The site considered here, on an anti-sigma factor antagonist from Bacillaceae, mixes nonpolar helical surface with acidic and basic side chains. A nanobody (VHH) that covers it must bury the former without stripping water from charged or polar groups that it cannot then satisfy. All structures and all statements about binding below come from computation, with no experimental measurement behind them.

Target sequence: MNISVKLLQESTRVKGDITGEIDAFTAPILREKLAEINVTENLYIELNLKDVSYMDSTGLGVFVGFYKSVNASNGHLELTGLSSRLKRLFDITGLGEIMDIRTASEEVKIDETV

Starting nanobody: QVQLQESGGGLVQAGGSLRLSCAASGSISSIAAIGWYRQAPGKQRELLASILSDGVTLYADSVKDRFTISRDNAKNTVYLQINSLKPEDTAVYYCNSALFRRDEDAPDYWGQGTQVTVSS

Predicted starting complex, target first:
Amino acid sequence: MNISVKLLQESTRVKGDITGEIDAFTAPILREKLAEINVTENLYIELNLKDVSYMDSTGLGVFVGFYKSVNASNGHLELTGLSSRLKRLFDITGLGEIMDIRTASEEVKIDETV
Amino acid sequence: QVQLQESGGGLVQAGGSLRLSCAASGSISSIAAIGWYRQAPGKQRELLASILSDGVTLYADSVKDRFTISRDNAKNTVYLQINSLKPEDTAVYYCNSALFRRDEDAPDYWGQGTQVTVSS
């Protein structure tokens, strides 16, 4: 009810859309849903967090744990669509230096003035 | 408020090991993450390892084979075991803590650092 996880798995790709709040109450649901992914060598996993409104340290732990599992199987995990607030949570813990994390606006930066 | 103090640095020969300690004043269980960083002269501070409040750990690729982060909640202390040290590991090592709160900015706190010097 407070979290929705939709996964579409193909042979070499998984695309997921995560919606809601990720905290101690919803984290078990997210962990179980991610565990359904059959991680194999060269699997590319994109999890879109565009509609995640809140995340705490328990939520960070789920993604870090999943990253380690994917990396151990020679897959690749990308987190996309993060708000600037969620990105700051990864930045202040230093995890953004290690994990592949992208905000919605990071594809192009435009400086129109000097 | 949280105050952090690093210890355990020093001079060590290449191939040697050290255990660095980061002692926190206050309850470490309220801290969302504690990370170990280092900064060599003229370089930017870089993350080495992080441990979250639930015990999950993450390591930079450059050190994941040689460094181990761990936590002792009873002592409010986080450790960094650094093995197989190389001269390029010479730096000031810092610990950092971050708190996550639903309705406030997440503050972070840094220690003063401990020097690690690796001789060839």

Numbering runs sequentially along each chain and follows no antibody scheme. Mutations are always in the binder, and each trial is compared with the template, the best design up to that point.

## Trial 1: Positions 56 and 58

V56→P and L58→A alter CDR2 of the starting design, which has no reliable pose and thus no assignable contacts. The variant underperforms in silico. It too lacks a settled pose, so contacts cannot explain the difference, and the template stands.

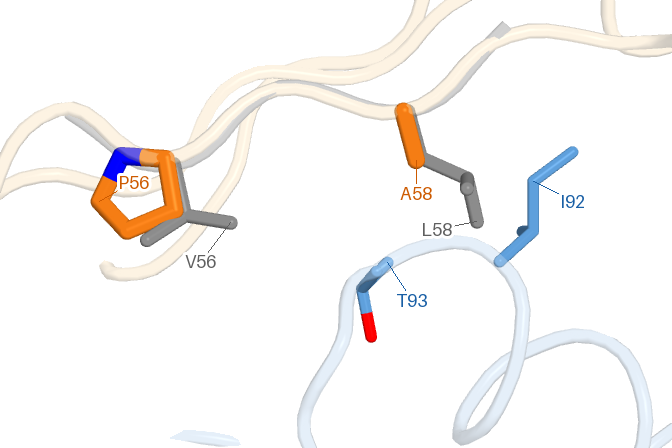
V56→P and L58→A in superposition near target I92 and T93, with old side chains gray, new ones orange and target residues blue. These views use one predicted model apiece and draw its polar contacts as dashes; the text counts only contacts that most of the models share.

## Trial 2: Positions 54, 58 and 108

D54→G and L58→I in CDR2 join D108→G in CDR3, again with no known prior contacts. The result is a predicted gain, and all three are carried forward. A defined pose emerges, with I58 against target L95 and I98, while neither glycine makes a steady contact. Branched isoleucine may suit this nonpolar patch, though removing the aspartates could matter too.

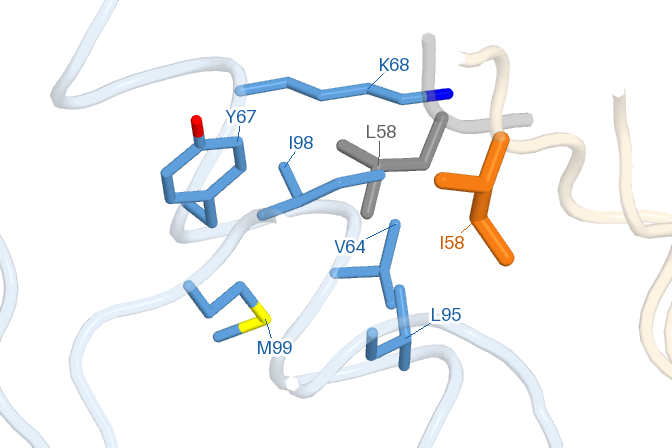
L58→I beside target V64, Y67, L95 and I98.

## Trial 3: Positions 52, 53 and 102

L52→N, S53→Y and R102→D all replace interface residues. In CDR2, L52 rests on target L60 and T93, and S53 hydrogen-bonds to target S57. In CDR3, R102 forms a salt bridge with target E21, lies against target Y54 and bonds through its backbone to target R85. The variant is expected to be a much weaker binder. No credible pose remains; placing an acid near E21 is one plausible cause.

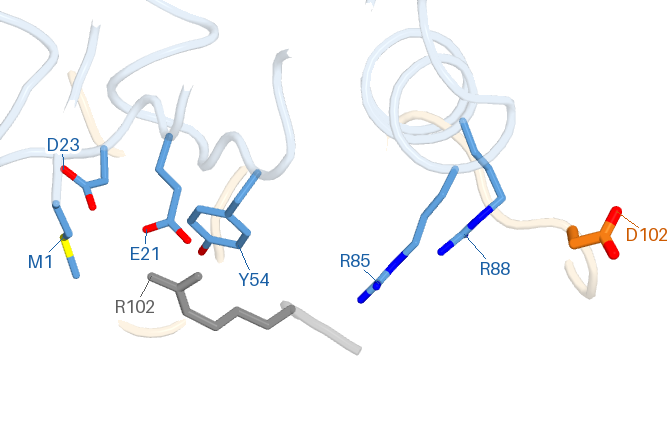
R102→D superposed near target E21, Y54 and R85.

## Trial 4: Positions 50, 58 and 105

The mutations are S50→Y, I58→L and D105→E. S50 hydrogen-bonds to the backbone of target T93, I58 covers target L95 and I98, and D105 grazes target R85 and R88. A large predicted loss follows, and the pose becomes uncertain. Tyrosine may not fit where serine approaches the target backbone, although its effect is not isolated.

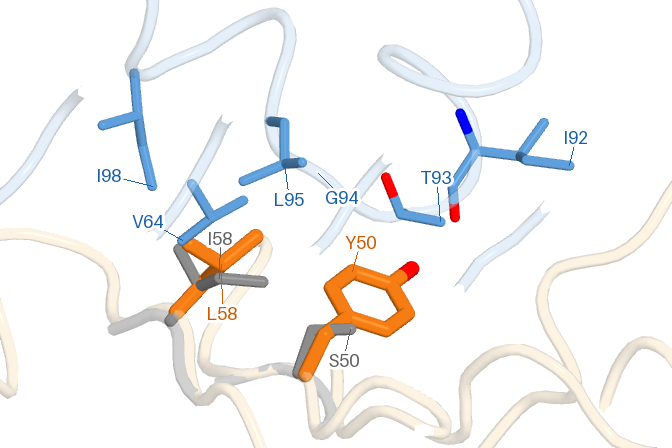
S50→Y and I58→L superposed near target T93, L95 and I98.

## Trial 5: Positions 32, 50 and 52

A32→S changes a CDR1 residue that brushes target S57 and L89, while S50→G and L52→T change the partners of target T93 and L60. This design underperforms severely in silico and has no dependable pose. Losing both a hydroxyl and part of a nonpolar side chain probably leaves CDR2 poorly anchored.

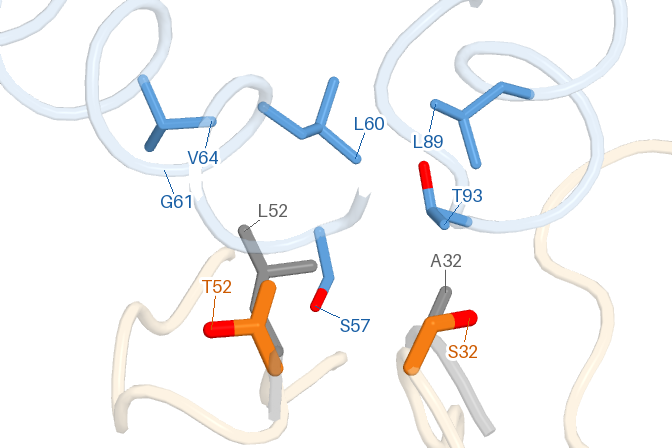
A32→S and L52→T superposed near target S57, L60 and T93.

## Trial 6: Positions 99 and 102

L99→G removes a side chain in marginal contact with target I92, and R102→Y replaces the partner of target E21 and Y54. The predicted loss is large, with no trustworthy pose. Tyrosine cannot form a salt bridge, and glycine may loosen CDR3.

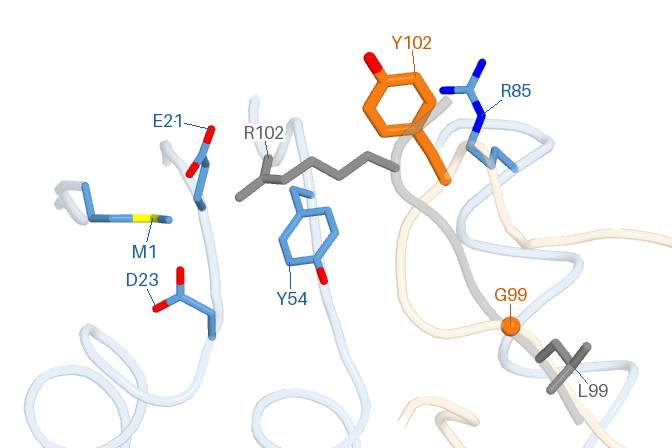
L99→G and R102→Y near target E21, Y54 and R85.

## Trial 7: Position 100

F100→E replaces a CDR3 ring that lies against target Y54, M55 and L89. The variant outperforms the template in silico by a wide margin and succeeds it. E100 sits against target D56 and S57, hydrogen-bonding to both the backbone and the side chain of S57. Where a helix begins, exposed backbone amides welcome a carboxylate, and this likely outweighs the nearby negative charge of D56.

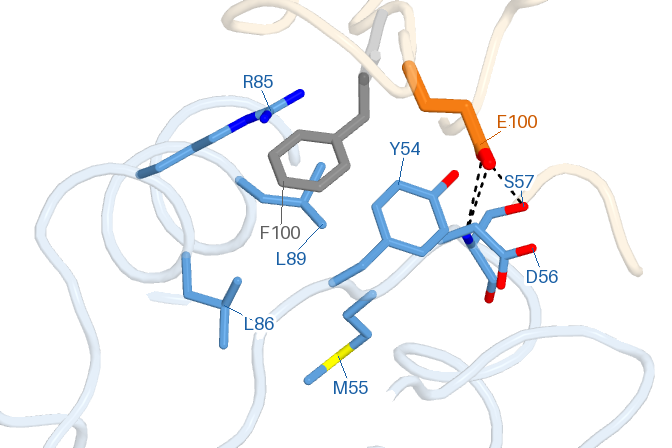
F100→E beside target Y54, D56, S57 and L89.

## Trial 8: Position 101

R101→G affects a residue whose backbone hydrogen-bonds to target R85. The mutant is expected to be a weaker binder. G101 has no persistent contact. Since glycine retains the backbone groups, added loop flexibility is a possible explanation.

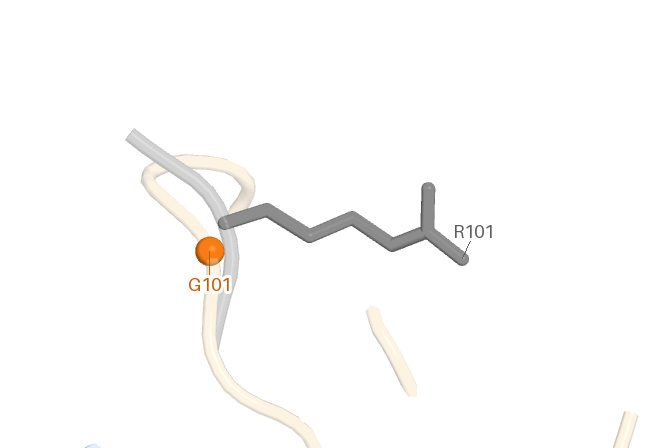
R101→G, with no target residue close enough to draw.

## Trial 9: Positions 52 and 102

L52→F enlarges the residue touching target L60, and R102→I replaces the arginine that reaches target E21, Y54 and R85. Together they bring a large predicted loss. The pose is no longer defined, which could reflect crowding in CDR2, the missing charge, or both.

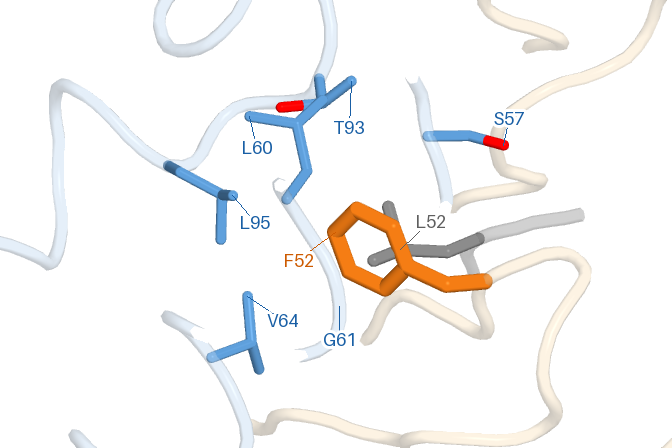
L52→F among target L60, V64, T93 and L95.

## Trial 10: Position 102

R102→K keeps the positive charge at the position facing target E21 and Y54. It underperforms in silico. K102 only skims target R85: the salt bridge and ring contact disappear, as does the backbone bond from binder R101 to R85. Charge alone thus seems insufficient, and arginine's longer reach and flat guanidinium probably let it engage acid and ring together.

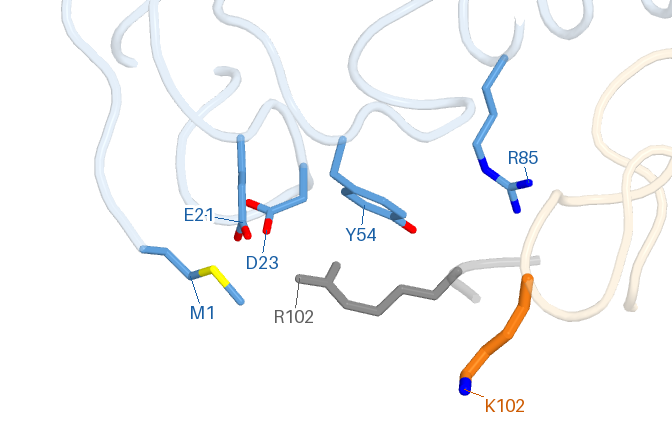
R102→K near target E21, Y54 and R85.

## Trial 11: Positions 58 and 108

I58→V shortens a side chain that now spans target V64, Y67, L95 and I98, and G108→F adds a ring where glycine scarcely meets target I92. A much weaker binder is predicted. V58 keeps only V64 and L95, while F108 leans on target R88 and I92. The nonpolar patch may be underfilled, or the ring may intrude.

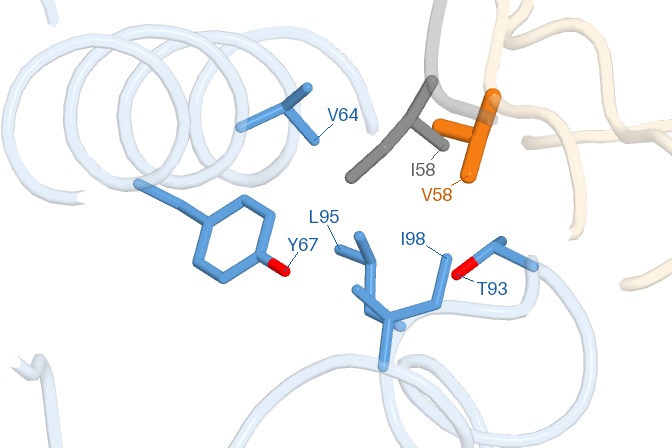
I58→V beside target V64, Y67, L95 and I98.

## Trial 12: Positions 30 and 34

S30→G and I34→M change CDR1 residues with no steady target contact. The pair yields a large predicted gain and enters the template. Neither new residue touches the target consistently, but binder N96 gains a hydrogen bond to the backbone of target I92, while binder R101 and R102 lose their backbone bonds to target R85. An indirect adjustment of the loops is plausible, though the contacts do not establish a cause.

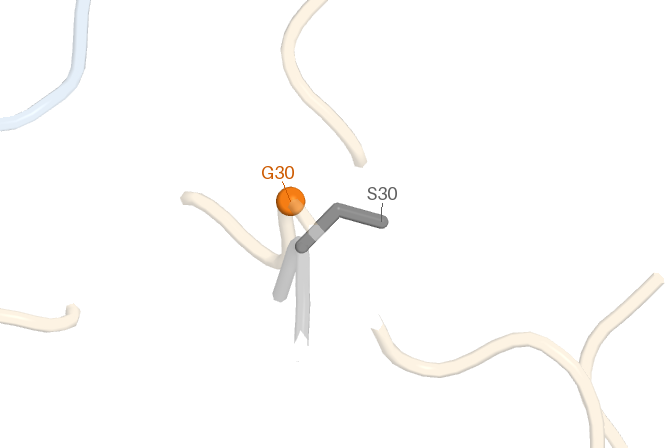
S30→G, with no target residue near enough to appear.

## Trial 13: Positions 50, 52 and 100

S50→N, L52→M and E100→D are conservative changes at residues contacting target T93, L60, and D56 and S57, respectively. The variant falls far below the template in silico. N50 keeps the backbone bond and M52 adds target L95, but D100 loses the bond to S57. Contacts from binder L47, N96 and A98 also lapse. Aspartate may be too short to reach the helix backbone.

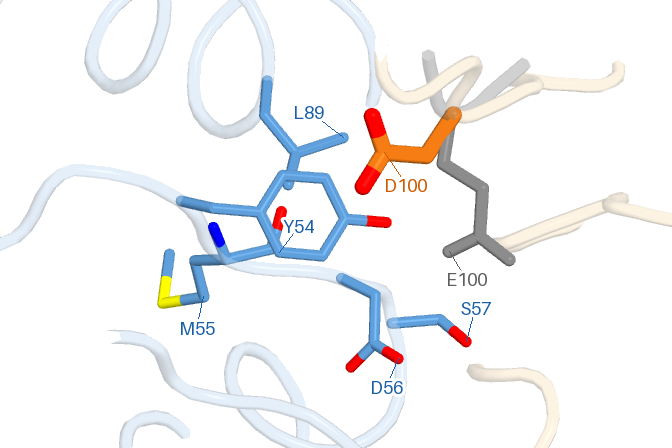
E100→D beside target D56 and S57.

## Trial 14: Positions 96 and 98

N96→L removes the amide bonded to the backbone of target I92, and A98→F enlarges a residue nestled against target I92 and T93. The outcome is a large predicted loss. Both new side chains touch I92, and F98 reaches target L89, but binder A33 leaves target T93, and binder Y37 and L47 lose their bonds to target G94 and E97. The extra bulk probably displaces a closely fitted surface.

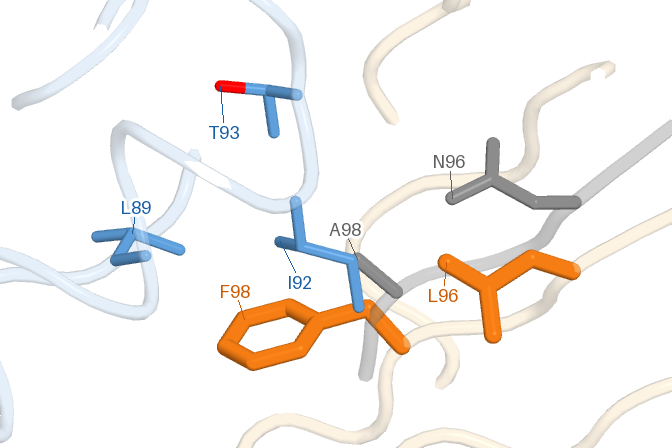
N96→L and A98→F near target L89, I92 and T93.

## Trial 15: Positions 57, 100 and 108

The mutations are T57→V, E100→L and G108→L. The T57 backbone bonds to target K68, E100 engages target D56 and S57, and G108 lightly touches target R88 and I92. The design is expected to bind more weakly. V57 keeps its bond, L100 meets target D56 and L89, and L108 meets I92. The bond to S57 is gone, along with those from binder Y37 and N96, suggesting that nonpolar contact is a poor substitute here.

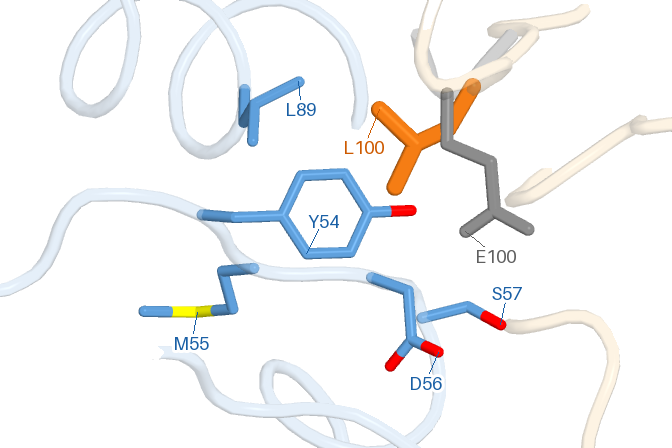
E100→L near target D56, S57 and L89.

## Trial 16: Positions 32 and 56

A32→L and V56→Y enlarge residues that respectively graze target S57 and T93 and rest on target V64. A predicted loss results. L32 contacts target S57, L60, L89 and T93, Y56 spreads over target G61, V64 and G65, and CDR3 gains backbone bonds to target R85. However, binder Y37, I58 and A98 lose target G94, Y67 and T93, respectively, so the larger groups may shift the binder off its existing supports.

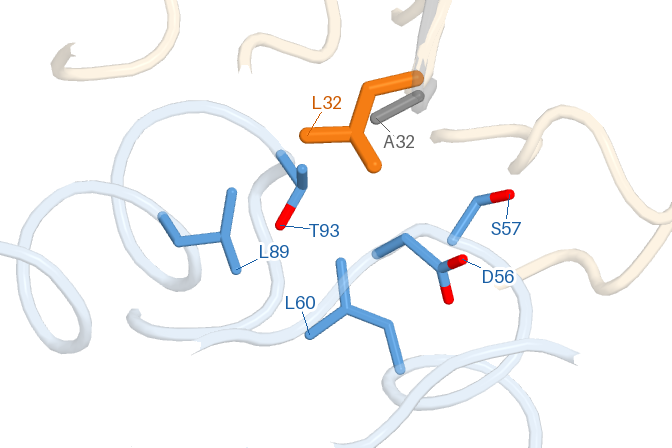
A32→L among target S57, L60, L89 and T93.

## Trial 17: Positions 52 and 101

L52→F and R101→F introduce rings where leucine touches target L60 and arginine just reaches target Y54. The variant underperforms heavily in silico. F52 moves to target V64, T93 and L95, while F101 lodges among target S53, Y54, M55, R85, L86 and L89 and pairs backbones with M55. Meanwhile binder E100 loses its bond to target S57, L47 its bond to target E97, and I58 its contact with target Y67. Accommodating the rings apparently costs more than it returns.

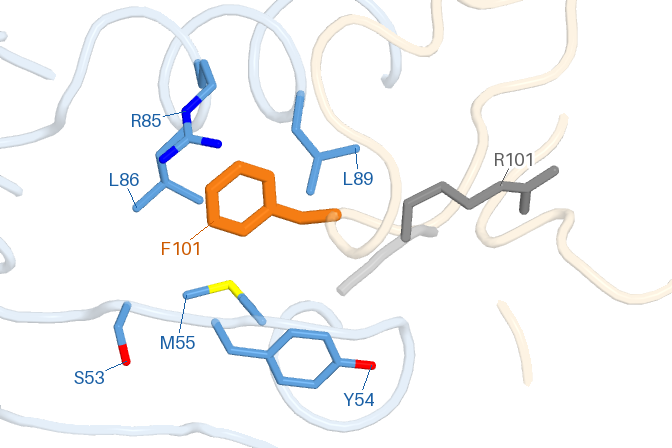
R101→F superposed near target Y54, M55, R85 and L89.

## Trial 18: Positions 56 and 103

V56→I extends the residue on target V64, and D103→G removes an acid at the fringe of target R85. The predicted loss is large. I56 adds target G61, and G103 makes no stable contact. Binder E100 trades the backbone of target S57 for target Y54, and binder N96 releases target I92, perhaps because a more flexible CDR3 settles differently.

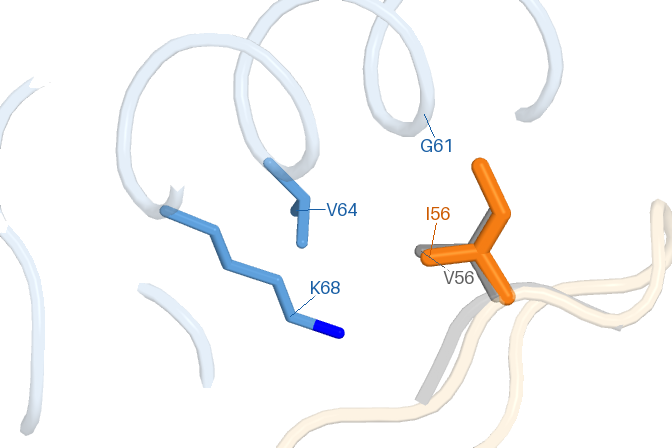
V56→I beside target G61, V64 and K68.

## What the predictions favor

The best design comes from trial 12 and carries S30→G, I34→M, D54→G, L58→I, F100→E and D108→G. It has a confidently modelled interface and is expected to be a much stronger binder than the start.

Final nanobody: QVQLQESGGGLVQAGGSLRLSCAASGSISGIAAMGWYRQAPGKQRELLASILSGGVTIYADSVKDRFTISRDNAKNTVYLQINSLKPEDTAVYYCNSALERRDEDAPGYWGQGTQVTVSS

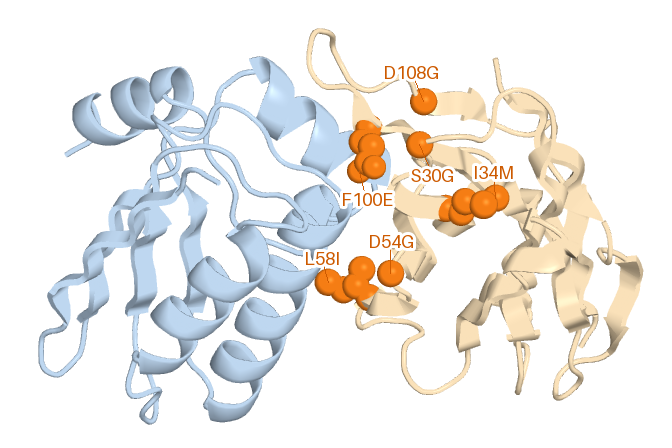
The final complex, with the target pale blue, the binder pale orange and mutated side chains as orange spheres.

The predictions favor moderate aliphatic side chains against the target's nonpolar surface: binder I58 on V64, Y67, L95 and I98, binder L52 on L60, binder V56 on V64, and framework L47 on G94, E97 and I98. Around target I92, T93 and G94, they favor small residues at binder positions 33 and 98, with binder N96, S50 and Y37 hydrogen-bonding to the target backbone.

The best-isolated preferences lie in CDR3: glutamate at 100, reaching the backbone of target S57, and arginine at 102, pairing with target E21 and Y54. Binder D105 adds a salt bridge to target R85.

The modelled results argue against lysine at 102, glycine at 101 and, less directly because those mutations come in combination, shortening I58 or E100 and adding bulk at 32, 50, 52, 56, 98 or 108. On this target, extra contact is not predicted to help when it displaces the existing close fit.